Interviewer: The target is a bacterial type II toxin-antitoxin system toxin of the RelE/ParE family: MTYRVEVSRSAARAFERAPKADRLRLERAVDALSKNPRPPGKLVKAIQGSKDAFLRMRVGNCRLTYEVDDTNRMVLILGIIHRKDLEEWLRQRH

The starting design is a 73-residue minibinder: SDEDMKQLFQFFKDMGFKKFKSPEDLKELMKKYLKETEGFSKEEREKFLEENPDYYEIFQNFDSKEDVEEMLQ

Backbone model:
């Protein structure tokens, strides 16, 4: 039972700029999320943005931010952000 | 709970982690990690993970030791 994955333009660009090792980790994380978008153990946390709530998962030194649409069985990858830049990324979202 | 541990095990397996063969192996690793990091500050825990790649691979995925403790409740 697998969710469809869509990737925002900015996340796709961030992915292409990431080191190869990080890209492999990110690909595997996205695949795992497609099979279980809300894993237990607080691996993902809800984050309140300016307008929307979304989820954040740690992947190496990166943070993967995403939304889940259960009605359409879709995971939308919003951002791939270095851990030091997450606060600024959150401020930019409206 | 045992169901949460099975789901976590499967999630890590899907992420490509192959060092443990069962949810019980993961549970025992979590217990060992918590014991070895007892009393650590956040900075001490981060240093410990940097020095221990096998622990780093798994436990870098959690924000805190409290989140790991909750899995074992």
């Amino acid at each position: 039972m697998t969710y469809r994955v869509e990737v925002s333009r900015s996340a796709a660009r961030a992915f292409e700029r990431a080191p190869k090792a990080d890209r492999l980790r990110l690909e595997r994380a996205v695949d795992a999320l497609s099979k279980n978008p809300r894993p237990p153990g607080k691996l993902v946390k809800a984050i309140q943005g300016s307008k929307d709530a979304f989820l954040r998962m740690r992947v190496g030194n990166c943070r993967l931010t995403y939304e889940v649409d259960d009605t359409n069985r879709m995971v939308l990858i919003l951002g791939i952000i270095h851990r030091k830049d997450l606060e600024e990324w959150l401020r930019q979202r409206h | 709970s045992d169901e949460d541990m099975k789901q976590l095990f499967q999630f890590f397996k899907d992420m490509g982690f192959k060092k443990f063969k069962s949810p019980e192996d993961l549970k025992e690793l979590m217990k060992k990690y918590l014991k070895e990091t007892e009393g650590f500050s956040k900075e001490e825990r981060e240093k410990f993970l940097e020095e221990n790649p096998d622990y780093y691979e798994i436990f870098q995925n959690f924000d805190s030791k409290e989140d790991v403790e909750e899995m074992l409740q």

Where do they meet?

Designer: The binder's first helix lies against target A29, A32, L33, P39, P40, L43 and M57. Acidic residues near the binder's end reach target K42, K45, R56 and R58. All structures and binding outcomes here are computed, and none has been measured.

Interviewer: The first step swaps binder F11, which rests on target A32, L33, P39, L43 and M57. Would F11L bind better or worse?

Designer: Far worse, by prediction. Leucine reaches only target P39 and M57, so it is probably too small for this hydrophobic patch.

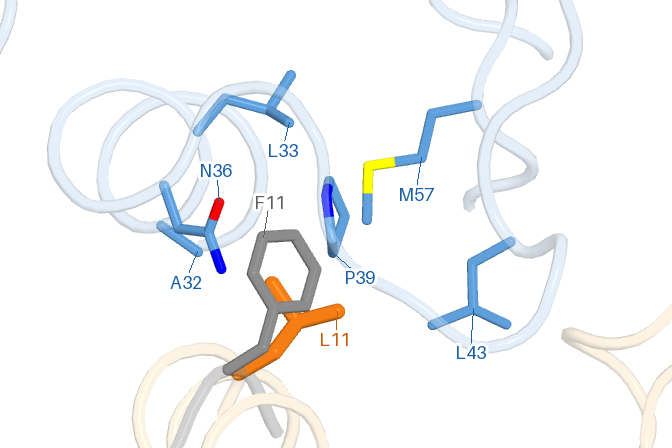
F11L beside target A32, L33, P39, L43 and M57, with the old side chain gray, the new one orange and target residues blue. Each close-up shows one of several predicted models, with close polar atoms joined by dashes; the text goes by what most predictions agree on, which may be fewer bonds.

Interviewer: Binder F62, in a loop, touches target G41 and L43. With F62A, is binding tightened or loosened?

Designer: Seemingly neither, in the model. Alanine makes no lasting contact, but binder Y56 picks up target G60, which may compensate. F62 stays.

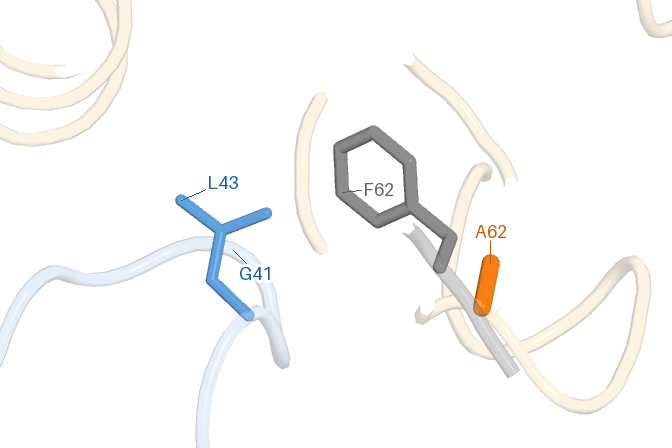
F62A beside target G41 and L43.

Interviewer: In helix 5, binder D67 touches target K42 and pairs with K45, while binder M71 covers target P40 and G41. Verdict on D67W+M71N?

Designer: Predicted to be detrimental. Both new residues hydrogen-bond to the target's G41 backbone, but the K45 salt bridge from position 67 disappears. That loss may outweigh the gains, though either swap could be responsible.

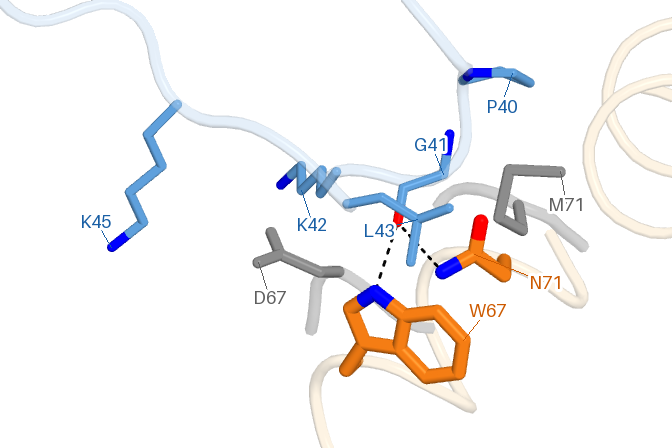
D67W+M71N beside target P40, G41, K42, L43 and K45.

Interviewer: Binder D14 touches target A32 and forms a salt bridge with K35, and M71 again sits on target P40 and G41. Give me a call on D14Q+M71R: keep, cut, or indifferent?

Designer: Cut; predicted binding worsens sharply. No reliable bound arrangement emerges. Removing an acid and adding a base may both be unwelcome on this positively charged surface.

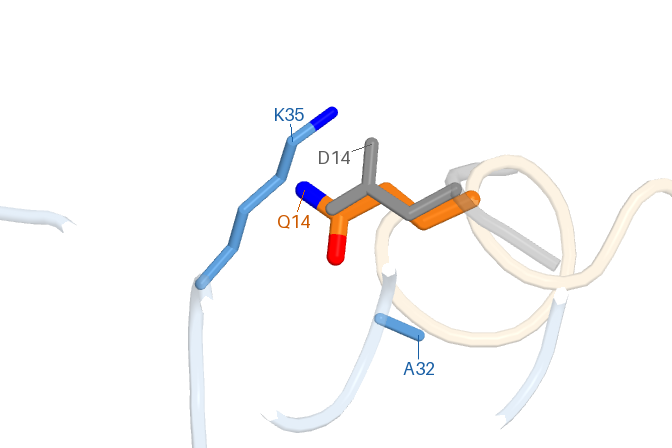
D14Q beside target A32 and K35.

Interviewer: Back to binder F11 on the hydrophobic patch and M71 on target P40 and G41. Tell me if F11M+M71L compromises binding.

Designer: Yes, severely, as modelled. Methionine misses target L43 and leucine misses P40. Thinner packing at either place could explain it.

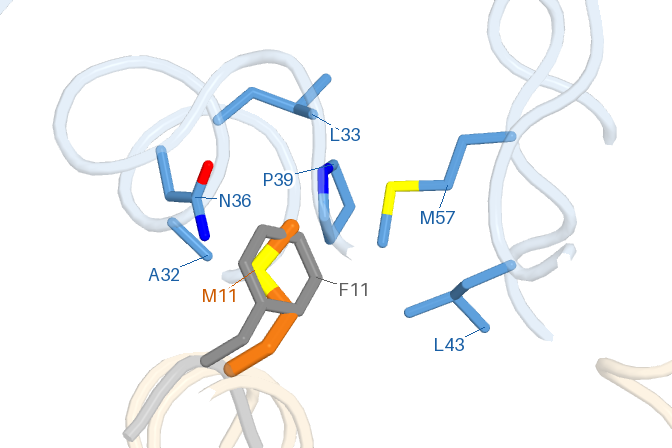
F11M beside target A32, L33, P39, L43 and M57.

Interviewer: Is F11D+D67N tolerated without loss of affinity? It replaces the same ring and the acid paired with target K45.

Designer: No, a large loss is predicted, and the binder has no dependable placement. Burying a charge in the hydrophobic patch seems costly, but the other swap removes a salt-bridging acid too.

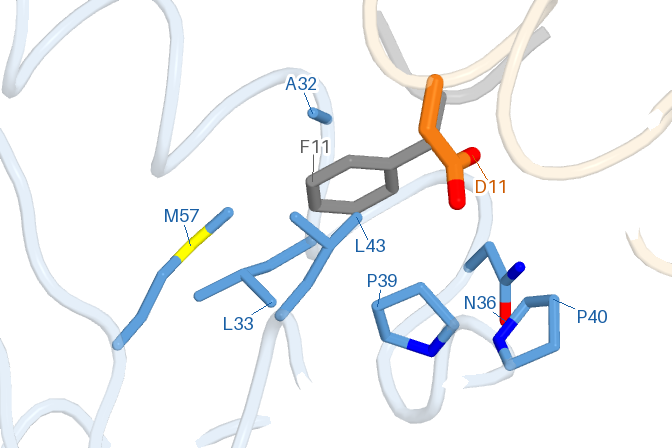
F11D beside target A32, L33, P39, L43 and M57.

Interviewer: The binder's own K42, in helix 3, has no regular target contact, while its M71 lies on target P40 and G41. Would K42P+M71A bind better or worse than the starting design?

Designer: Better, by prediction, so this becomes the running best. Proline stays clear of the target, and alanine touches only target G41. Elsewhere, binder E46 and E57 gain salt bridges with target R83 and R25, and binder Q60 bonds to target R58, though D14 loses its bridge to target K35. The binder may settle differently, but neither swap can be credited alone.

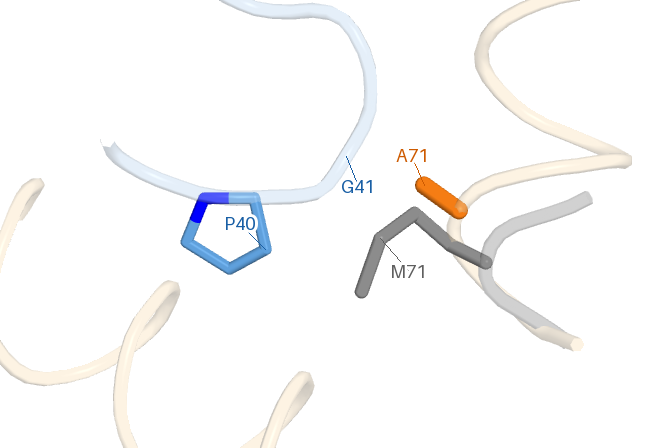
M71A beside target P40 and G41.

Interviewer: Binder D14 now touches just target A32. Does D14M tighten or loosen binding?

Designer: It loosens it, by the look of the prediction. Methionine lies against both target A32 and K35, so added contact isn't enough. An acid may suit the nearby lysine even without a stable salt bridge.

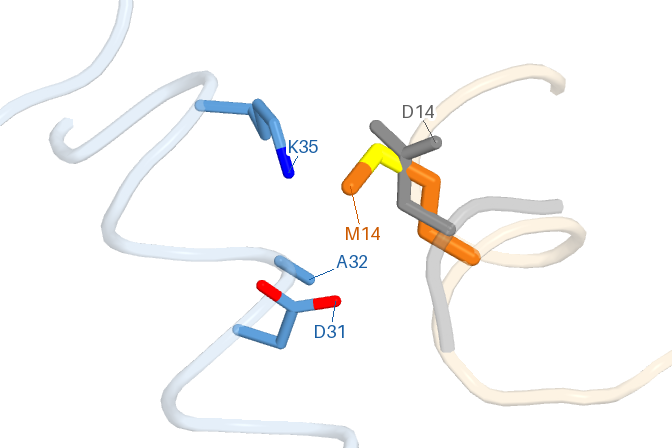
D14M beside target D31, A32 and K35.

Interviewer: Binder Q7 rests on target P40, and binder A71 on target G41. Verdict on Q7R+A71F?

Designer: Strongly detrimental in the prediction, with no convincing complex. The ring might crowd this target loop, or the arginine might be repelled by the basic surface.

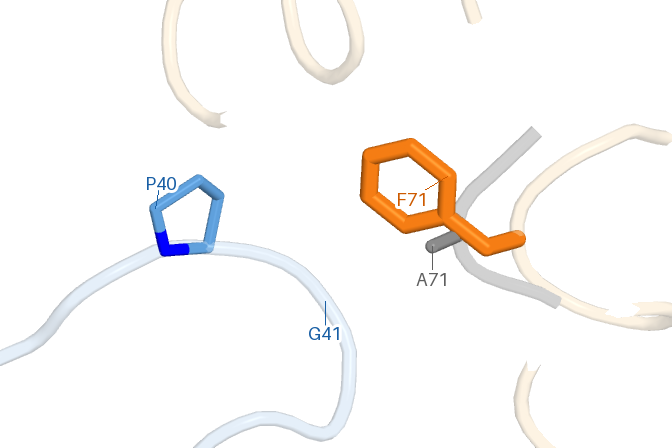
A71F beside target P40 and G41.

Interviewer: Binder L8, in helix 1, meets target L43. Keep, cut, or indifferent on L8D?

Designer: Cut; computed binding falls steeply and the binder's position becomes uncertain. Aspartate probably gives up its water here without finding a partner. A basic target doesn't welcome acids everywhere.

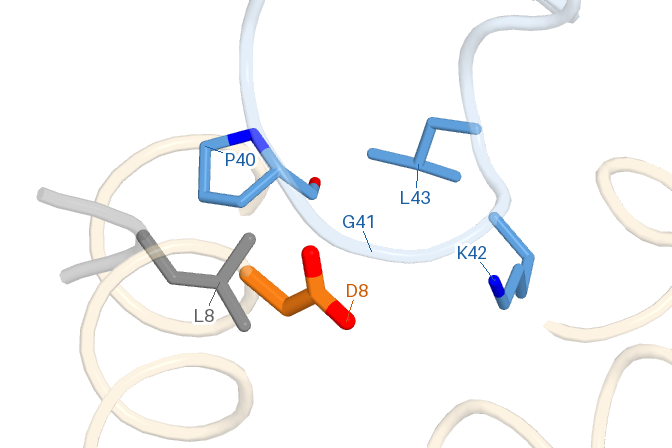
L8D beside target P40, G41, K42 and L43.

Interviewer: In helix 4, binder E57 pairs with target R25, and binder Q60 hydrogen-bonds to target R58 and the G60 backbone. Tell me if E57D+Q60Y compromises binding.

Designer: No, predicted binding is intact, and the running best stands. The shorter acid loses target R25, and tyrosine keeps only the bond from its backbone to R58. The remaining contacts don't explain why those losses cost so little.

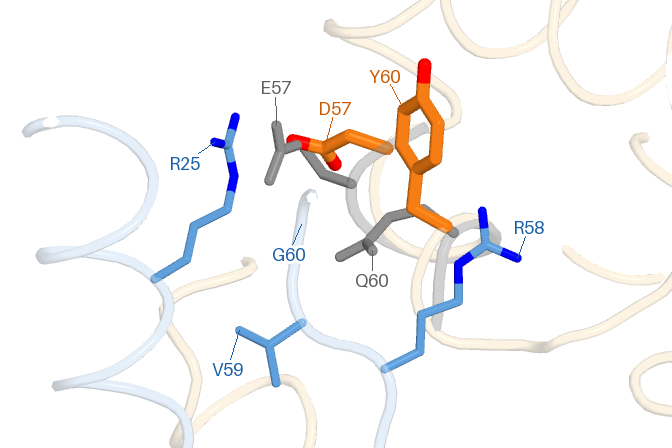
E57D+Q60Y beside target R25, R58, V59 and G60.

Interviewer: Take binder Q60 alone, with its bonds to target R58 and G60. Is Q60H tolerated?

Designer: Yes, and predicted affinity even improves, so it joins the running best. Histidine keeps the bond to the target's G60 backbone and nestles against V59 and G60, while binder N61 now bonds to the target's R58 backbone. A compact polar ring seems able to pack and hydrogen-bond at once here.

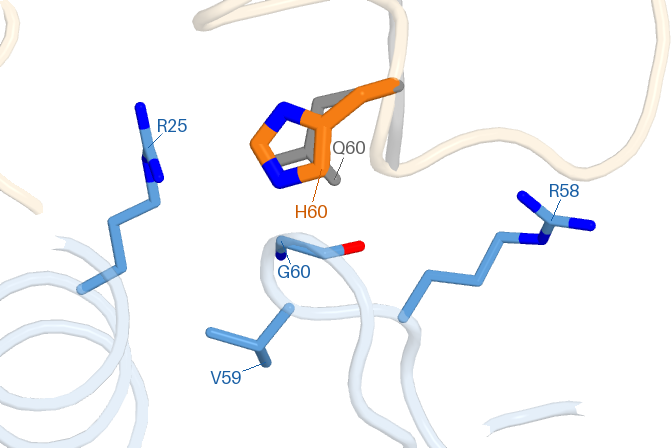
Q60H beside target R58, V59 and G60.

Interviewer: Binder E70 forms a salt bridge with target K42. Would E70Y bind better or worse?

Designer: Neither; the prediction is about the same. Tyrosine leans on target G41 and K42, perhaps an even trade of charge pairing for packing. E70 stays.

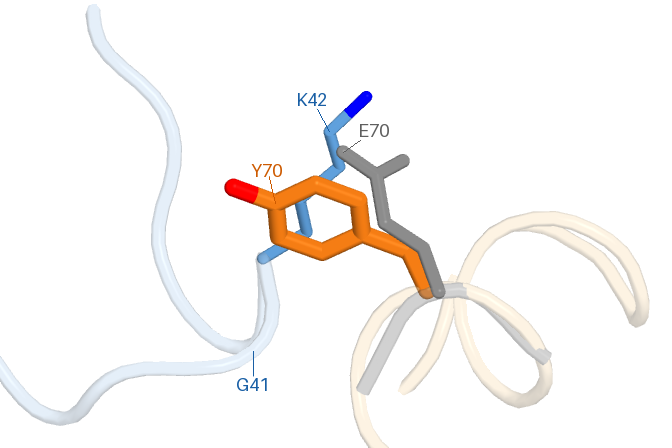
E70Y beside target G41 and K42.

Interviewer: Binder F11 still covers target A32, L33, P39, L43 and M57. With F11M alone, is binding tightened or loosened?

Designer: Loosened, as modelled. Methionine reaches the same target residues, though binder N61 loses its bond to target R58. As with leucine, I infer that an aliphatic chain fills the patch less well than a broad, rigid ring.

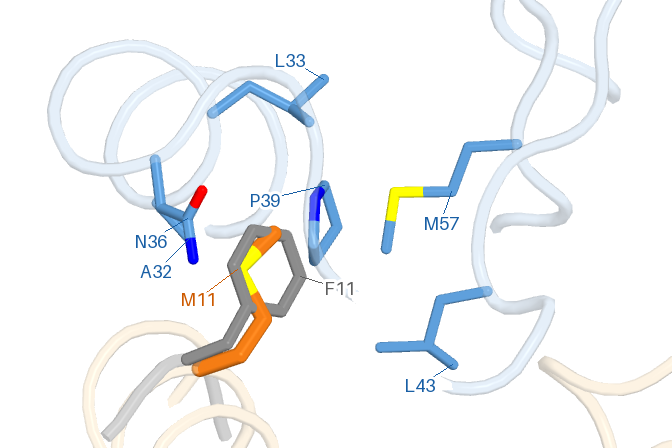
F11M beside target A32, L33, P39, L43 and M57.

Interviewer: Binder M15 touches target R28, A29 and M57, and binder E57 pairs with target R25. Verdict on M15W+E57R?

Designer: Predicted to be very detrimental. Tryptophan adds contact with target V59 and a bond to the R25 backbone, but arginine finds no partner, and binder H60 and N61 lose their hydrogen bonds to the target. Tryptophan's bulk or the reversed charge could be displacing helix 4.

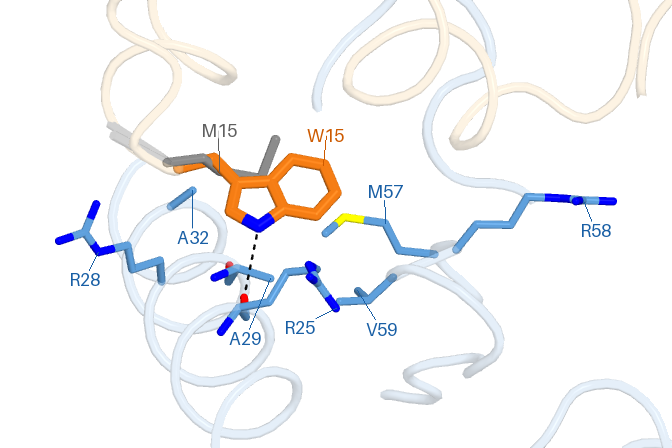
M15W beside target R25, R28, A29, M57 and V59.

Interviewer: Binder N61 hydrogen-bonds to the target's R58 backbone. Your call on N61H?

Designer: Keep; predicted binding improves, making a new running best. Histidine preserves that bond and also presses against target M57, which plausibly extends the hydrophobic contact.

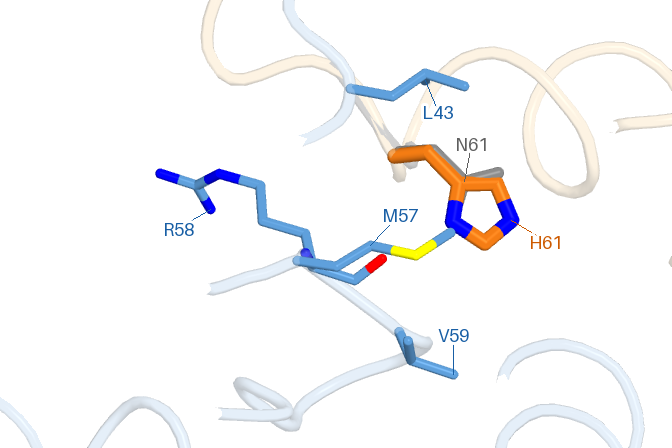
N61H beside target M57, R58 and V59.

Interviewer: Binder D4 touches target P40, and binder E46 pairs with target R83. Tell me if D4E+E46Y compromises binding.

Designer: No, it is expected to hold about level, so neither swap carries forward. Glutamate still touches target P40, and tyrosine exchanges the salt bridge for a hydrogen bond to target N61, possibly of similar worth.

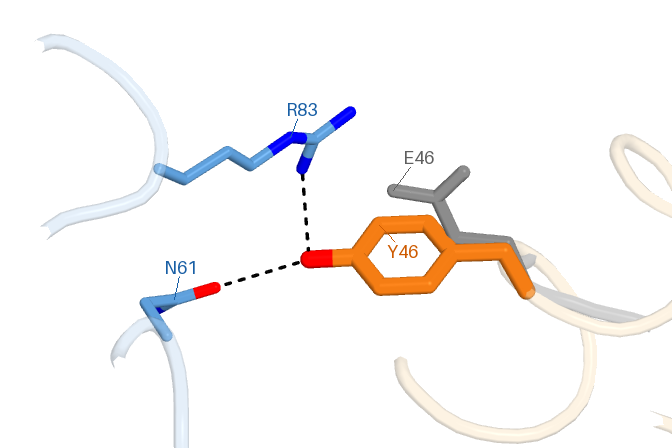
E46Y beside target N61 and R83.

Interviewer: Which design comes out best overall?

Designer: The one carrying K42P+Q60H+N61H+M71A, predicted to bind far better than the start, with a confidently modelled interface: SDEDMKQLFQFFKDMGFKKFKSPEDLKELMKKYLKETEGFSPEEREKFLEENPDYYEIFHHFDSKEDVEEALQ

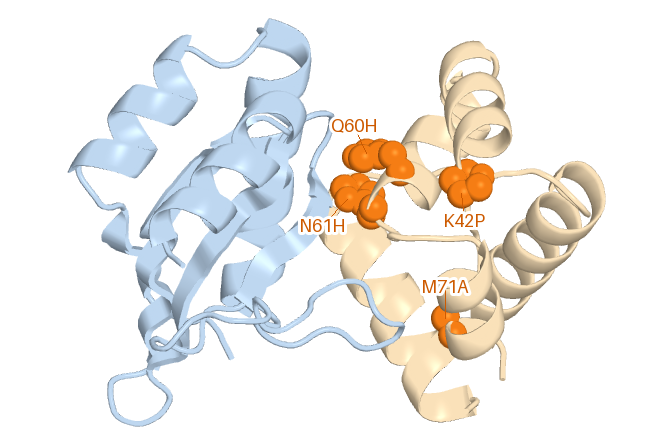
The final complex, with the target pale blue, the binder pale orange and side chains that differ from the start as orange spheres.

Interviewer: What does this target want from a binder?

Designer: The predictions favor a hydrophobic face on helix 1, with phenylalanine at 11 filling the patch around target L33, P39, L43 and M57, and leucine at 8 against L43. Binder F12 and M15 flank them, though neither is swapped alone. Histidines at 60 and 61 combine packing with hydrogen bonds to the backbone of target G60 and R58.

Around that core, the favored design keeps acids: D14 near target K35, D63 against K45, R56 and R58, and D67 against K45. Binder positions 4, 46, 62 and 70 look more forgiving, and proline at 42 and alanine at 71 help as a pair.

The predictions argue against aliphatic replacements for F11, an acid at 8 and methionine at 14. Added arginines and bulky rings at 15, 67 or 71 also look risky, though that evidence comes only from paired swaps.